# Side-chain requirements for a nanobody against a TOBE domain

A site that mixes nonpolar side chains with charges and exposed backbone poses two problems at once: a binder must cover the greasy surface, and it must compensate any polar group that it strips of water. The TOBE domain-containing protein from Arenibacter presented such a site to a nanobody. All structures and binding outcomes described here were computed, and none was measured.

Target sequence: MNSFKGHILEVETVGNLSLVRVALGKNTQWVSVVLDTPQTAPYLVPREDIRVLFKETEVILNLQDPNLLSVDNYLKGTVKEVEAGEILSRLVLDTEIGELVAVVGSKSLKRLGLDRNMSVLAMVKMNELILAP

Starting nanobody: QVQLQESGGGLVQPGGSLRLSCIASGRTSSIFAVGWFRQVPGKERTFVSGIMWIIGSTYYVNSVKGRFTISRDRAKNTVYLQMNSLKPEDTAVYYCAARPKNSEYKYWGQGTQVTVSS

Predicted complex (target, then binder):
């Protein structure tokens, strides 16, 4: 489970759905969509300190233009470690917000030629983020 | 399908304490969060406190911060609400509710009455 500290910038609520913009670093702002409101999750307010969590298996690694994918959250990283398995492979990325772990299919690792020192984009869908106070 | 059963309500004097329990059964592996809600007759049910089941993070509305503590015992599939320094304004029916990830609160207990009266 990846876990990063940040703070809430904006909250937009329509019905029982909230879109939450979070600052994770100097140059990283991500968005999360949650089925909560400030009334059911009182920590959903601007300037609130928050942890952003997401599964290592929900990280998409992208070598190309992020604007061609329907994923709003991305973060530049450099591959630090690669632990190749038979079915799944684990990568550790150095990013501006710290080490980020991605677990991808081993066939995808080979097809993309992912290896240490490569520059990649780590992408996570807004619905795969967990906001925890 | 998740079933929830509250217990621990009752009559208490101002400044007193009560501990509510909520036992979950059924498909409890689907639970992402458990919350306590309360309702005064003629008003809407309002959120009080919540806990993320696996993650363990807790959160409270401002009116109960420092007085109420939510906790869970995963081995017993139980969530607790320790209510200290009770005030007459805390008088309500208290409901336990649960939700899966990416879902509204959709599993509800029957409620337990808490009455704070001098």
């Amino acid at each position: 489970m990846n876990s990063f500290k940040g703070h809430i910038l904006e909250v937009e609520t329509v019905g029982n759905l909230s879109l939450v913009r979070v600052a994770l670093g100097k140059n990283t702002q991500w968005v999360s969509v949650v089925l909560d409101t400030p009334q059911t999750a009182p920590y959903l307010v601007p300037r609130e300190d928050i942890r952003v969590l997401f599964k290592e298996t929900e990280v998409i690694l992208n070598l190309q233009d992020p604007n061609l994918l329907s994923v709003d959250n991305y973060l530049k990283g450099t591959v630090k470690e690669v632990e190749a398995g038979e079915i799944l492979s684990r990568l550790v990325l150095d990013t501006e917000i710290g080490e980020l772990v991605a677990v991808v299919g081993s066939k995808s690792l080979k097809r993309l030629g992912l290896d240490r020192n490569m520059s990649v984009l780590a992408m996570v869908k807004m619905n795969e983020l967990i906001l925890a106070p | 399908q998740v079933q929830l059963q509250e217990s621990g309500g009752g009559l208490v004097q101002p400044g007193g304490s009560l501990r509510l329990s909520c036992i979950a059964s059924g498909r409890t592996s689907s639970i992402f969060a458990v919350g306590w809600f309360r309702q005064v007759p003629g008003k809407e049910r309002t959120f009080v406190s919540g806990i993320m089941w696996i993650i363990g993070s807790t959160y409270y509305v401002n009116s109960v911060k420092g007085r109420f503590t939510i906790s869970r015992d995963r081995a017993k599939n139980t969530v607790y609400l320790q209510m200290n320094s009770l005030k007459p304004e805390d008088t309500a029916v208290y409901y336990c509710a649960a939700r899966p990830k990416n879902s509204e609160y959709k599993y509800w207990g029957q409620g337990t009455q808490v009455t704070v009266s001098s």

Residues are numbered sequentially along each chain, not by an antibody scheme. Initially, binder Phe47 and Tyr59 lay against the target loop around Pro42, while CDR1 and CDR2 covered target Ile130, Ala132 and Pro133. CDR3 made polar contacts with target Asn16, Asp36 and Glu128. Every substitution was made in the binder, and each variant was compared with the template, the best design so far.

## 1. Tyr59→Gln

The Tyr59→Gln variant was predicted to bind much more weakly. In CDR2, the tyrosine had rested against target Ala41, Pro42, Tyr43 and Pro133, whereas the variant could not be placed reliably. Flexible, polar glutamine probably could not replace a broad ring among these cyclic side chains.

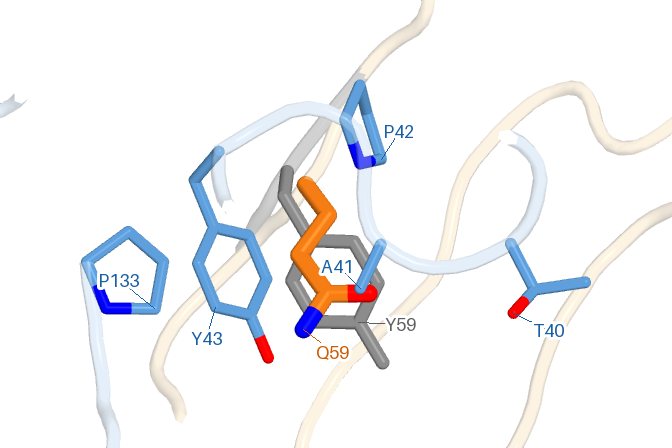
Tyr59→Gln laid onto the template pose, with the old side chain gray, the new one orange, and target residues, including Pro42, Tyr43 and Pro133, blue. The close-ups each come from a single predicted structure, whose polar contacts are dashed; only those that persist from model to model count as bonds in the text.

## 2. Phe32→Lys

Phe32→Lys gave a far poorer predicted binder. The CDR1 phenylalanine had leaned on target Ile130, and no dependable complex emerged with lysine. A charge beside this nonpolar strand residue would plausibly be costly to desolvate.

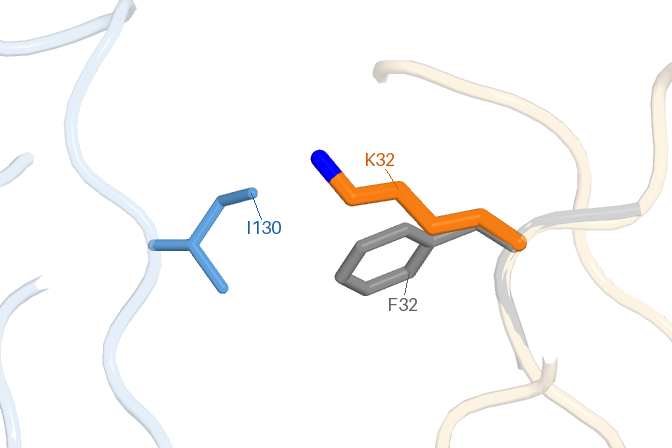
Phe32→Lys on the template pose, beside target Ile130.

## 3. Phe32→Tyr/Ser57→Gly

With Phe32→Tyr/Ser57→Gly, predicted binding was much weaker. Binder Ser57, in CDR2, had touched target Pro133 and hydrogen-bonded to its backbone. Glycine removed that side chain, while tyrosine added a hydroxyl to the ring that had met target Ile130. The resulting pose was uncertain, and either change could have been responsible.

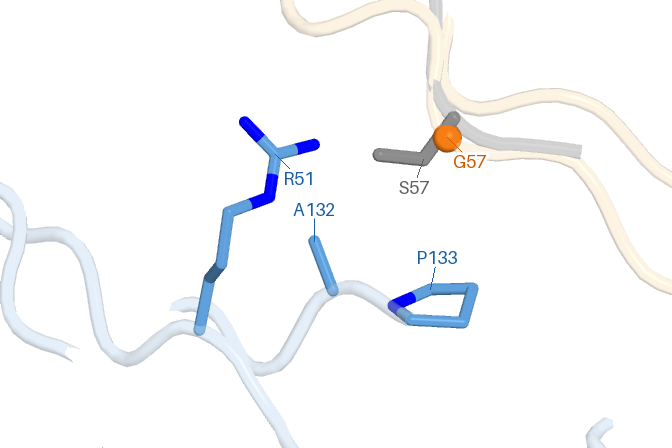
Ser57→Gly with target Arg51, Ala132 and Pro133.

## 4. Ser57→Glu/Tyr59→Phe

Ser57→Glu/Tyr59→Phe was predicted to bind far more weakly. Both original residues had contacted target Pro133, and their replacements could not be located with confidence. Glutamate may have been too long for the serine's niche, or the tyrosine hydroxyl may have mattered.

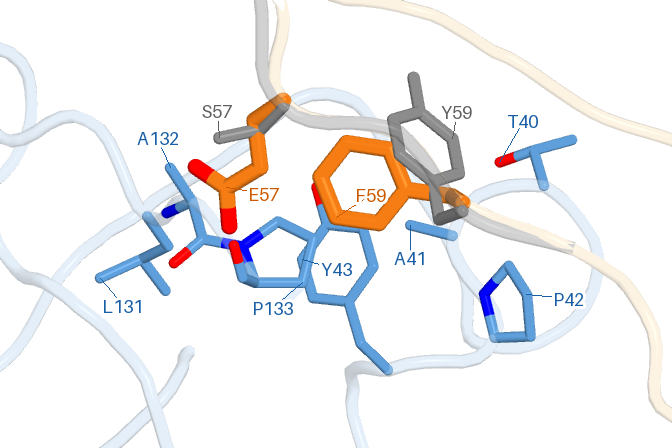
Ser57→Glu/Tyr59→Phe on the template pose, near target Pro42, Tyr43 and Pro133.

## 5. Ser57→Gly/Ser103→Gly

A much poorer predicted binder resulted from Ser57→Gly/Ser103→Gly. Binder Ser103, in CDR3, had only grazed target Leu35, so loss of the Ser57 hydrogen bond was the more obvious explanation. Two glycines could also have loosened the loops, however, and no trustworthy pose was available to decide.

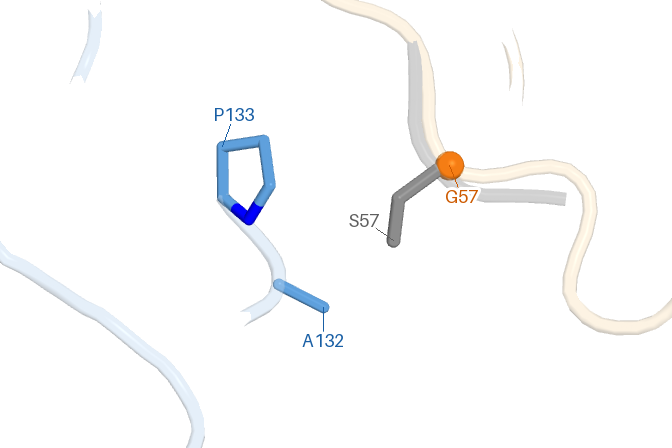
Ser57→Gly on the template pose, beside target Ala132 and Pro133.

## 6. Met52→Tyr/Ser57→Met

Met52→Tyr/Ser57→Met weakened predicted binding greatly. These CDR2 positions had met target Ala132 and Pro133, respectively. The variant had no well-defined placement, perhaps because two bulkier residues crowded this stretch or because methionine lacked the serine hydroxyl.

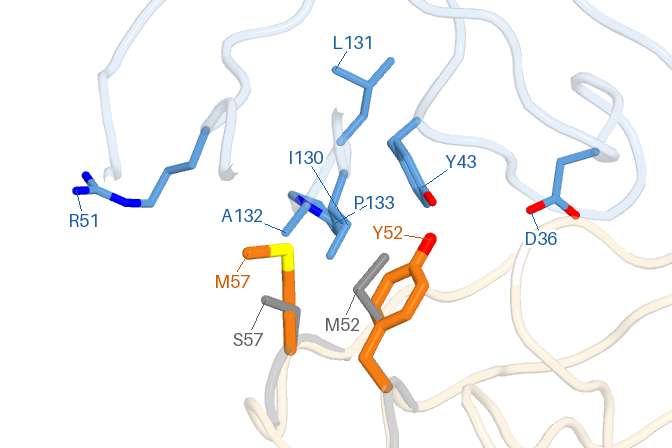
Met52→Tyr/Ser57→Met on the template pose, near target Tyr43, Ala132 and Pro133.

## 7. Met52→Phe/Arg99→Lys

The Met52→Phe/Arg99→Lys variant was predicted to bind more tightly and became the template. Phe52 kept the contact with target Ala132 and also reached target Tyr43. In CDR3, Lys99 preserved the salt bridge to target Asp36 and added a hydrogen bond to the backbone of target Leu35.

The ring apparently bridged two nonpolar parts of the site, while lysine's compact charged tip served two neighbouring partners. Both positions gained a contact, so neither could be credited alone.

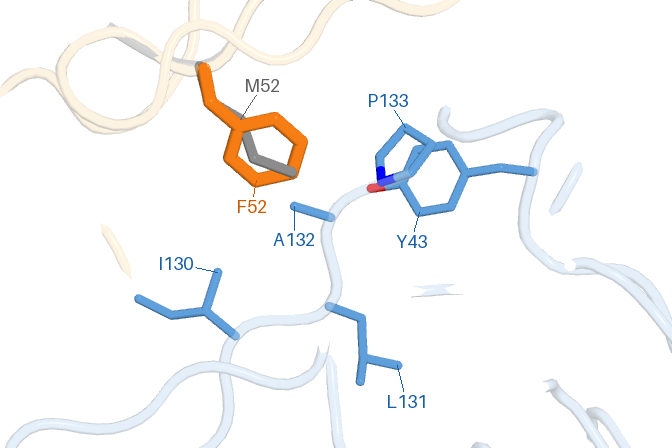
Met52→Phe with target Tyr43, Ala132 and Pro133.

## 8. Tyr59→Phe/Ser103→His

Against the new template, Tyr59→Phe/Ser103→His was a far poorer predicted binder. Phenylalanine retained the ring that had met target Pro42 and Tyr43, yet no reliable complex was obtained. The missing hydroxyl or the added bulk of histidine near target Leu35 could have accounted for this.

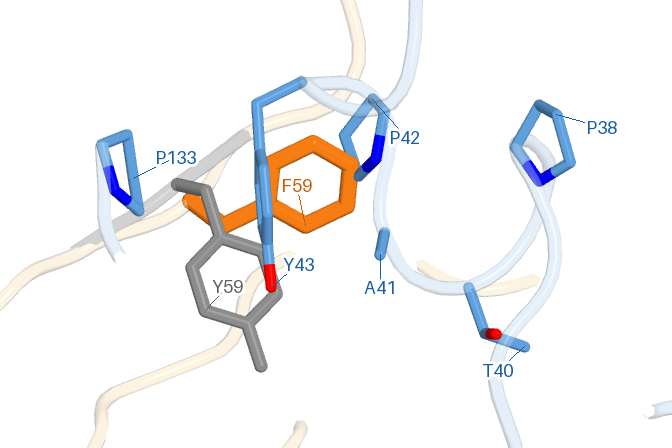
Tyr59→Phe on the template pose, near target Pro42, Tyr43 and Pro133.

## 9. Phe52→Tyr/Tyr59→Asn

Phe52→Tyr/Tyr59→Asn was expected to bind much more weakly. Both original rings had touched target Tyr43, and the variant's orientation was unresolved. Making one ring more polar and replacing the other with a short amide probably undermined their shared nonpolar patch.

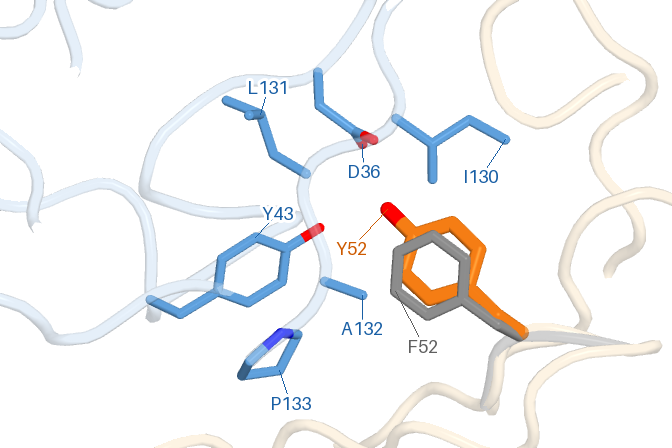
Phe52→Tyr on the template pose, near target Asp36, Tyr43 and Ala132.

## 10. Phe52→Trp

On its own, Phe52→Trp produced a much poorer predicted binder. Phenylalanine had fitted against target Tyr43 and Ala132, but tryptophan yielded no convincing arrangement. Aromatic character was therefore insufficient, and the larger indole probably exceeded the available space.

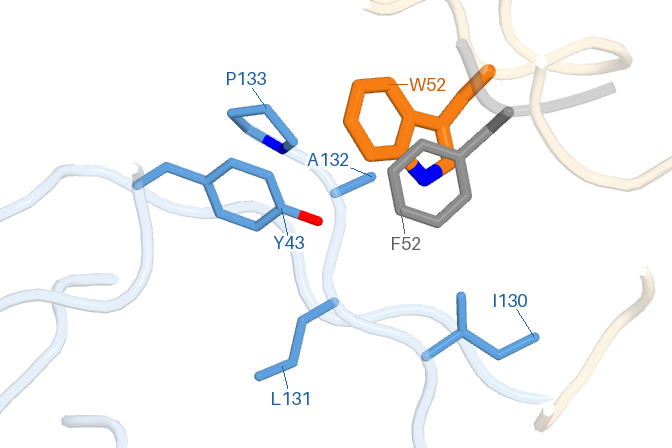
Phe52→Trp with target Tyr43, Ile130 and Ala132.

## 11. Lys101→Arg

Lys101→Arg gave a better predicted binder and was carried forward. This CDR3 lysine had formed a salt bridge with target Glu128 and lain against target Ile130. Arginine retained only the Ile130 contact in this model, so the contacts did not explain the gain.

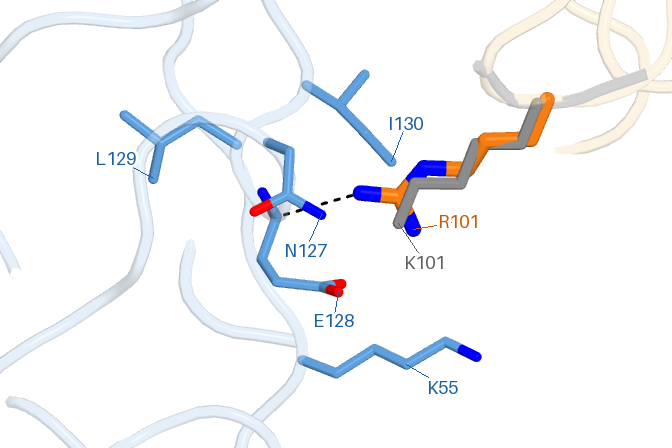
Lys101→Arg with target Lys55, Glu128 and Ile130.

## 12. Phe32→Leu/Ile54→Glu

With Phe32→Leu/Ile54→Glu, the nanobody was predicted to bind more tightly, and both substitutions entered the template. Leu32 maintained the nonpolar contact with target Ile130, while position 54, in CDR2, had no steady partner before or after. Nearby, binder Phe52 gained contact with target Pro133, and binder Ile55 exchanged target Ile130 for Ala132.

The smaller leucine may have let CDR2 settle differently, and glutamate may have suited a position outside the contact surface. Their contributions were not separated.

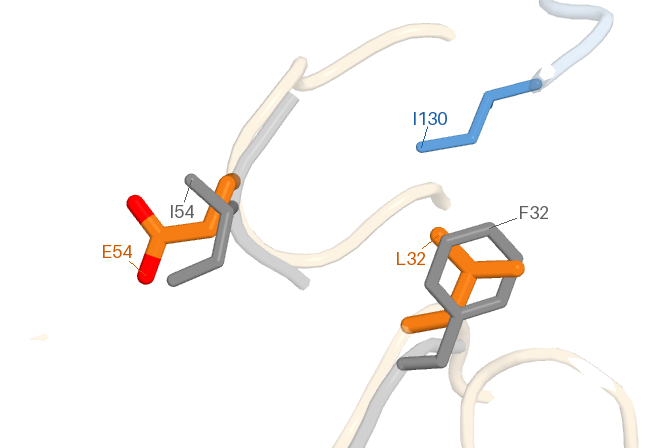
Phe32→Leu/Ile54→Glu with target Ile130.

## 13. Lys99→Gly/Tyr105→Leu

Predicted binding was far weaker after Lys99→Gly/Tyr105→Leu. The lysine had engaged target Asp36 and the Leu35 backbone, whereas Tyr105, in CDR3, had merely brushed target Asp36 and Thr40. Loss of the charged side chain seemed the likelier cause, although the variant gave no secure pose.

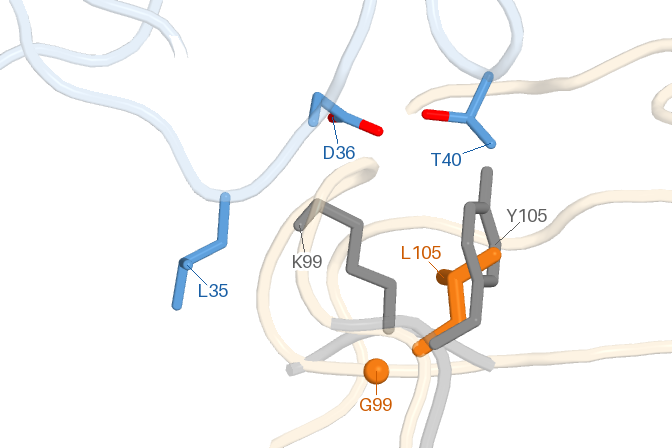
Lys99→Gly/Tyr105→Leu on the template pose, near target Leu35, Asp36 and Thr40.

## 14. Ile55→Met/Lys99→Asp

Ile55→Met/Lys99→Asp made a much poorer predicted binder. Aspartate reversed the charge that had paired with target Asp36, presumably causing repulsion. Methionine may also have fitted target Leu53 and Ala132 less well than branched isoleucine had, but the new contacts could not be established.

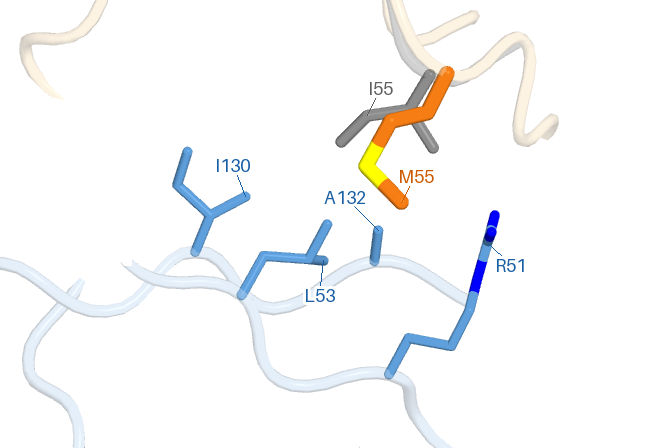
Ile55→Met on the template pose, near target Leu53, Ile130 and Ala132.

## 15. Ser103→Asn/Tyr105→Ile

The Ser103→Asn/Tyr105→Ile variant was predicted to bind far more weakly. Both original residues had made only glancing contacts. Asn103 now hydrogen-bonded to the backbone of target Val33 and lay against Val34, while Ile105 skimmed target Leu35.

Elsewhere, binder Lys99 and Arg101 lost their hydrogen bonds to the backbones of target Leu35 and Glu128, and binder Ile55 left target Ala132. The local gains apparently came at the expense of more valuable interactions.

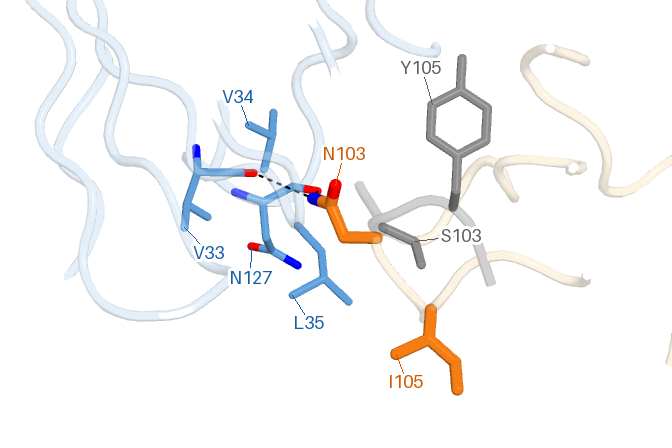
Ser103→Asn/Tyr105→Ile, with the template laid onto the new pose, near target Val33, Val34 and Leu35.

## 16. Ser57→Asp/Tyr59→Ala

Ser57→Asp/Tyr59→Ala was computed to bind much more weakly. In the template, Ser57 hydrogen-bonded to target Arg51 and the Pro133 backbone. Aspartate could in principle have paired with that arginine, but no credible complex appeared. Removing the tyrosine ring from the target's Pro42 loop may have outweighed any such attraction.

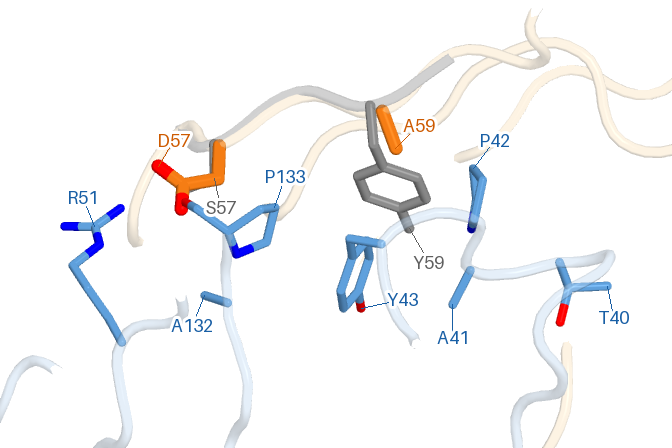
Ser57→Asp/Tyr59→Ala on the template pose, near target Pro42, Tyr43, Arg51 and Pro133.

## 17. Lys99→Met/Asn102→Ile

Lys99→Met/Asn102→Ile yielded a far poorer predicted binder. Methionine approximated lysine's shape but lacked the charged group that had engaged target Asp36 and Leu35, a likely cause of the loss. Asn102, in CDR3, had only lightly touched target Leu35 and Asn127, and the uncertain pose left isoleucine's role unknown.

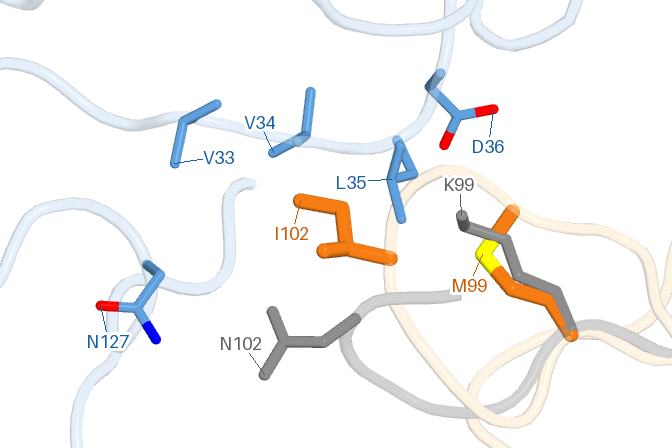
Lys99→Met/Asn102→Ile on the template pose, near target Leu35, Asp36 and Asn127.

## The resulting design

Variant 12 was the best overall and a far better predicted binder than the starting nanobody. It carried Phe32→Leu/Met52→Phe/Ile54→Glu/Arg99→Lys/Lys101→Arg.

Final sequence: QVQLQESGGGLVQPGGSLRLSCIASGRTSSILAVGWFRQVPGKERTFVSGIFWEIGSTYYVNSVKGRFTISRDRAKNTVYLQMNSLKPEDTAVYYCAAKPRNSEYKYWGQGTQVTVSS

Its interface was modelled with confidence. In this complex, binder Arg101 formed both a salt bridge and a backbone hydrogen bond with target Glu128, despite lying near the like charge of target Lys55.

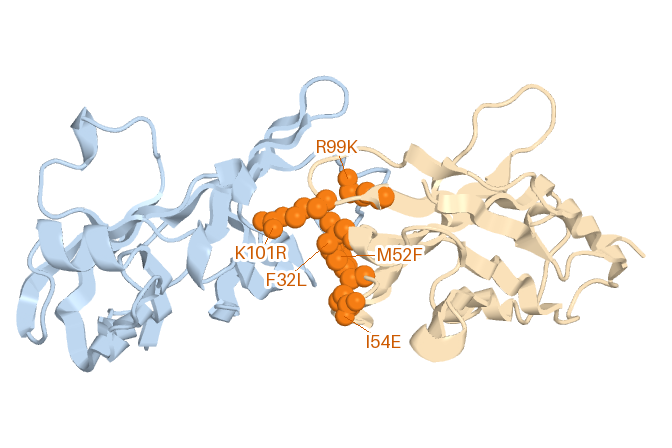
The final complex, with the target pale blue, the binder pale orange and the substituted side chains as orange spheres.

## What the predictions favored

The predictions favored a closely fitted nonpolar centre. Binder Phe52 and Tyr59 shared target Tyr43 and Pro133, Leu32 covered target Ile130, and Ile55 met target Leu53 and Ala132. Around this centre they favored a small hydroxyl side chain at binder position 57, lysine at 99 facing target Asp36, and arginine at 101 beside target Glu128 and Ile130. Framework Phe37 and Phe47 contacted target Thr40, and binder Glu104 hydrogen-bonded to target Asn16, but these positions were never varied.

Single substitutions gave the clearest guidance on what to avoid: a charged lysine at binder position 32, a bulky tryptophan at 52, and glutamine in place of the ring at 59. Paired substitutions argued less directly against replacing Ser57, removing the Tyr59 hydroxyl, losing the positive charge at 99, or adding CDR3 contacts at the cost of established ones.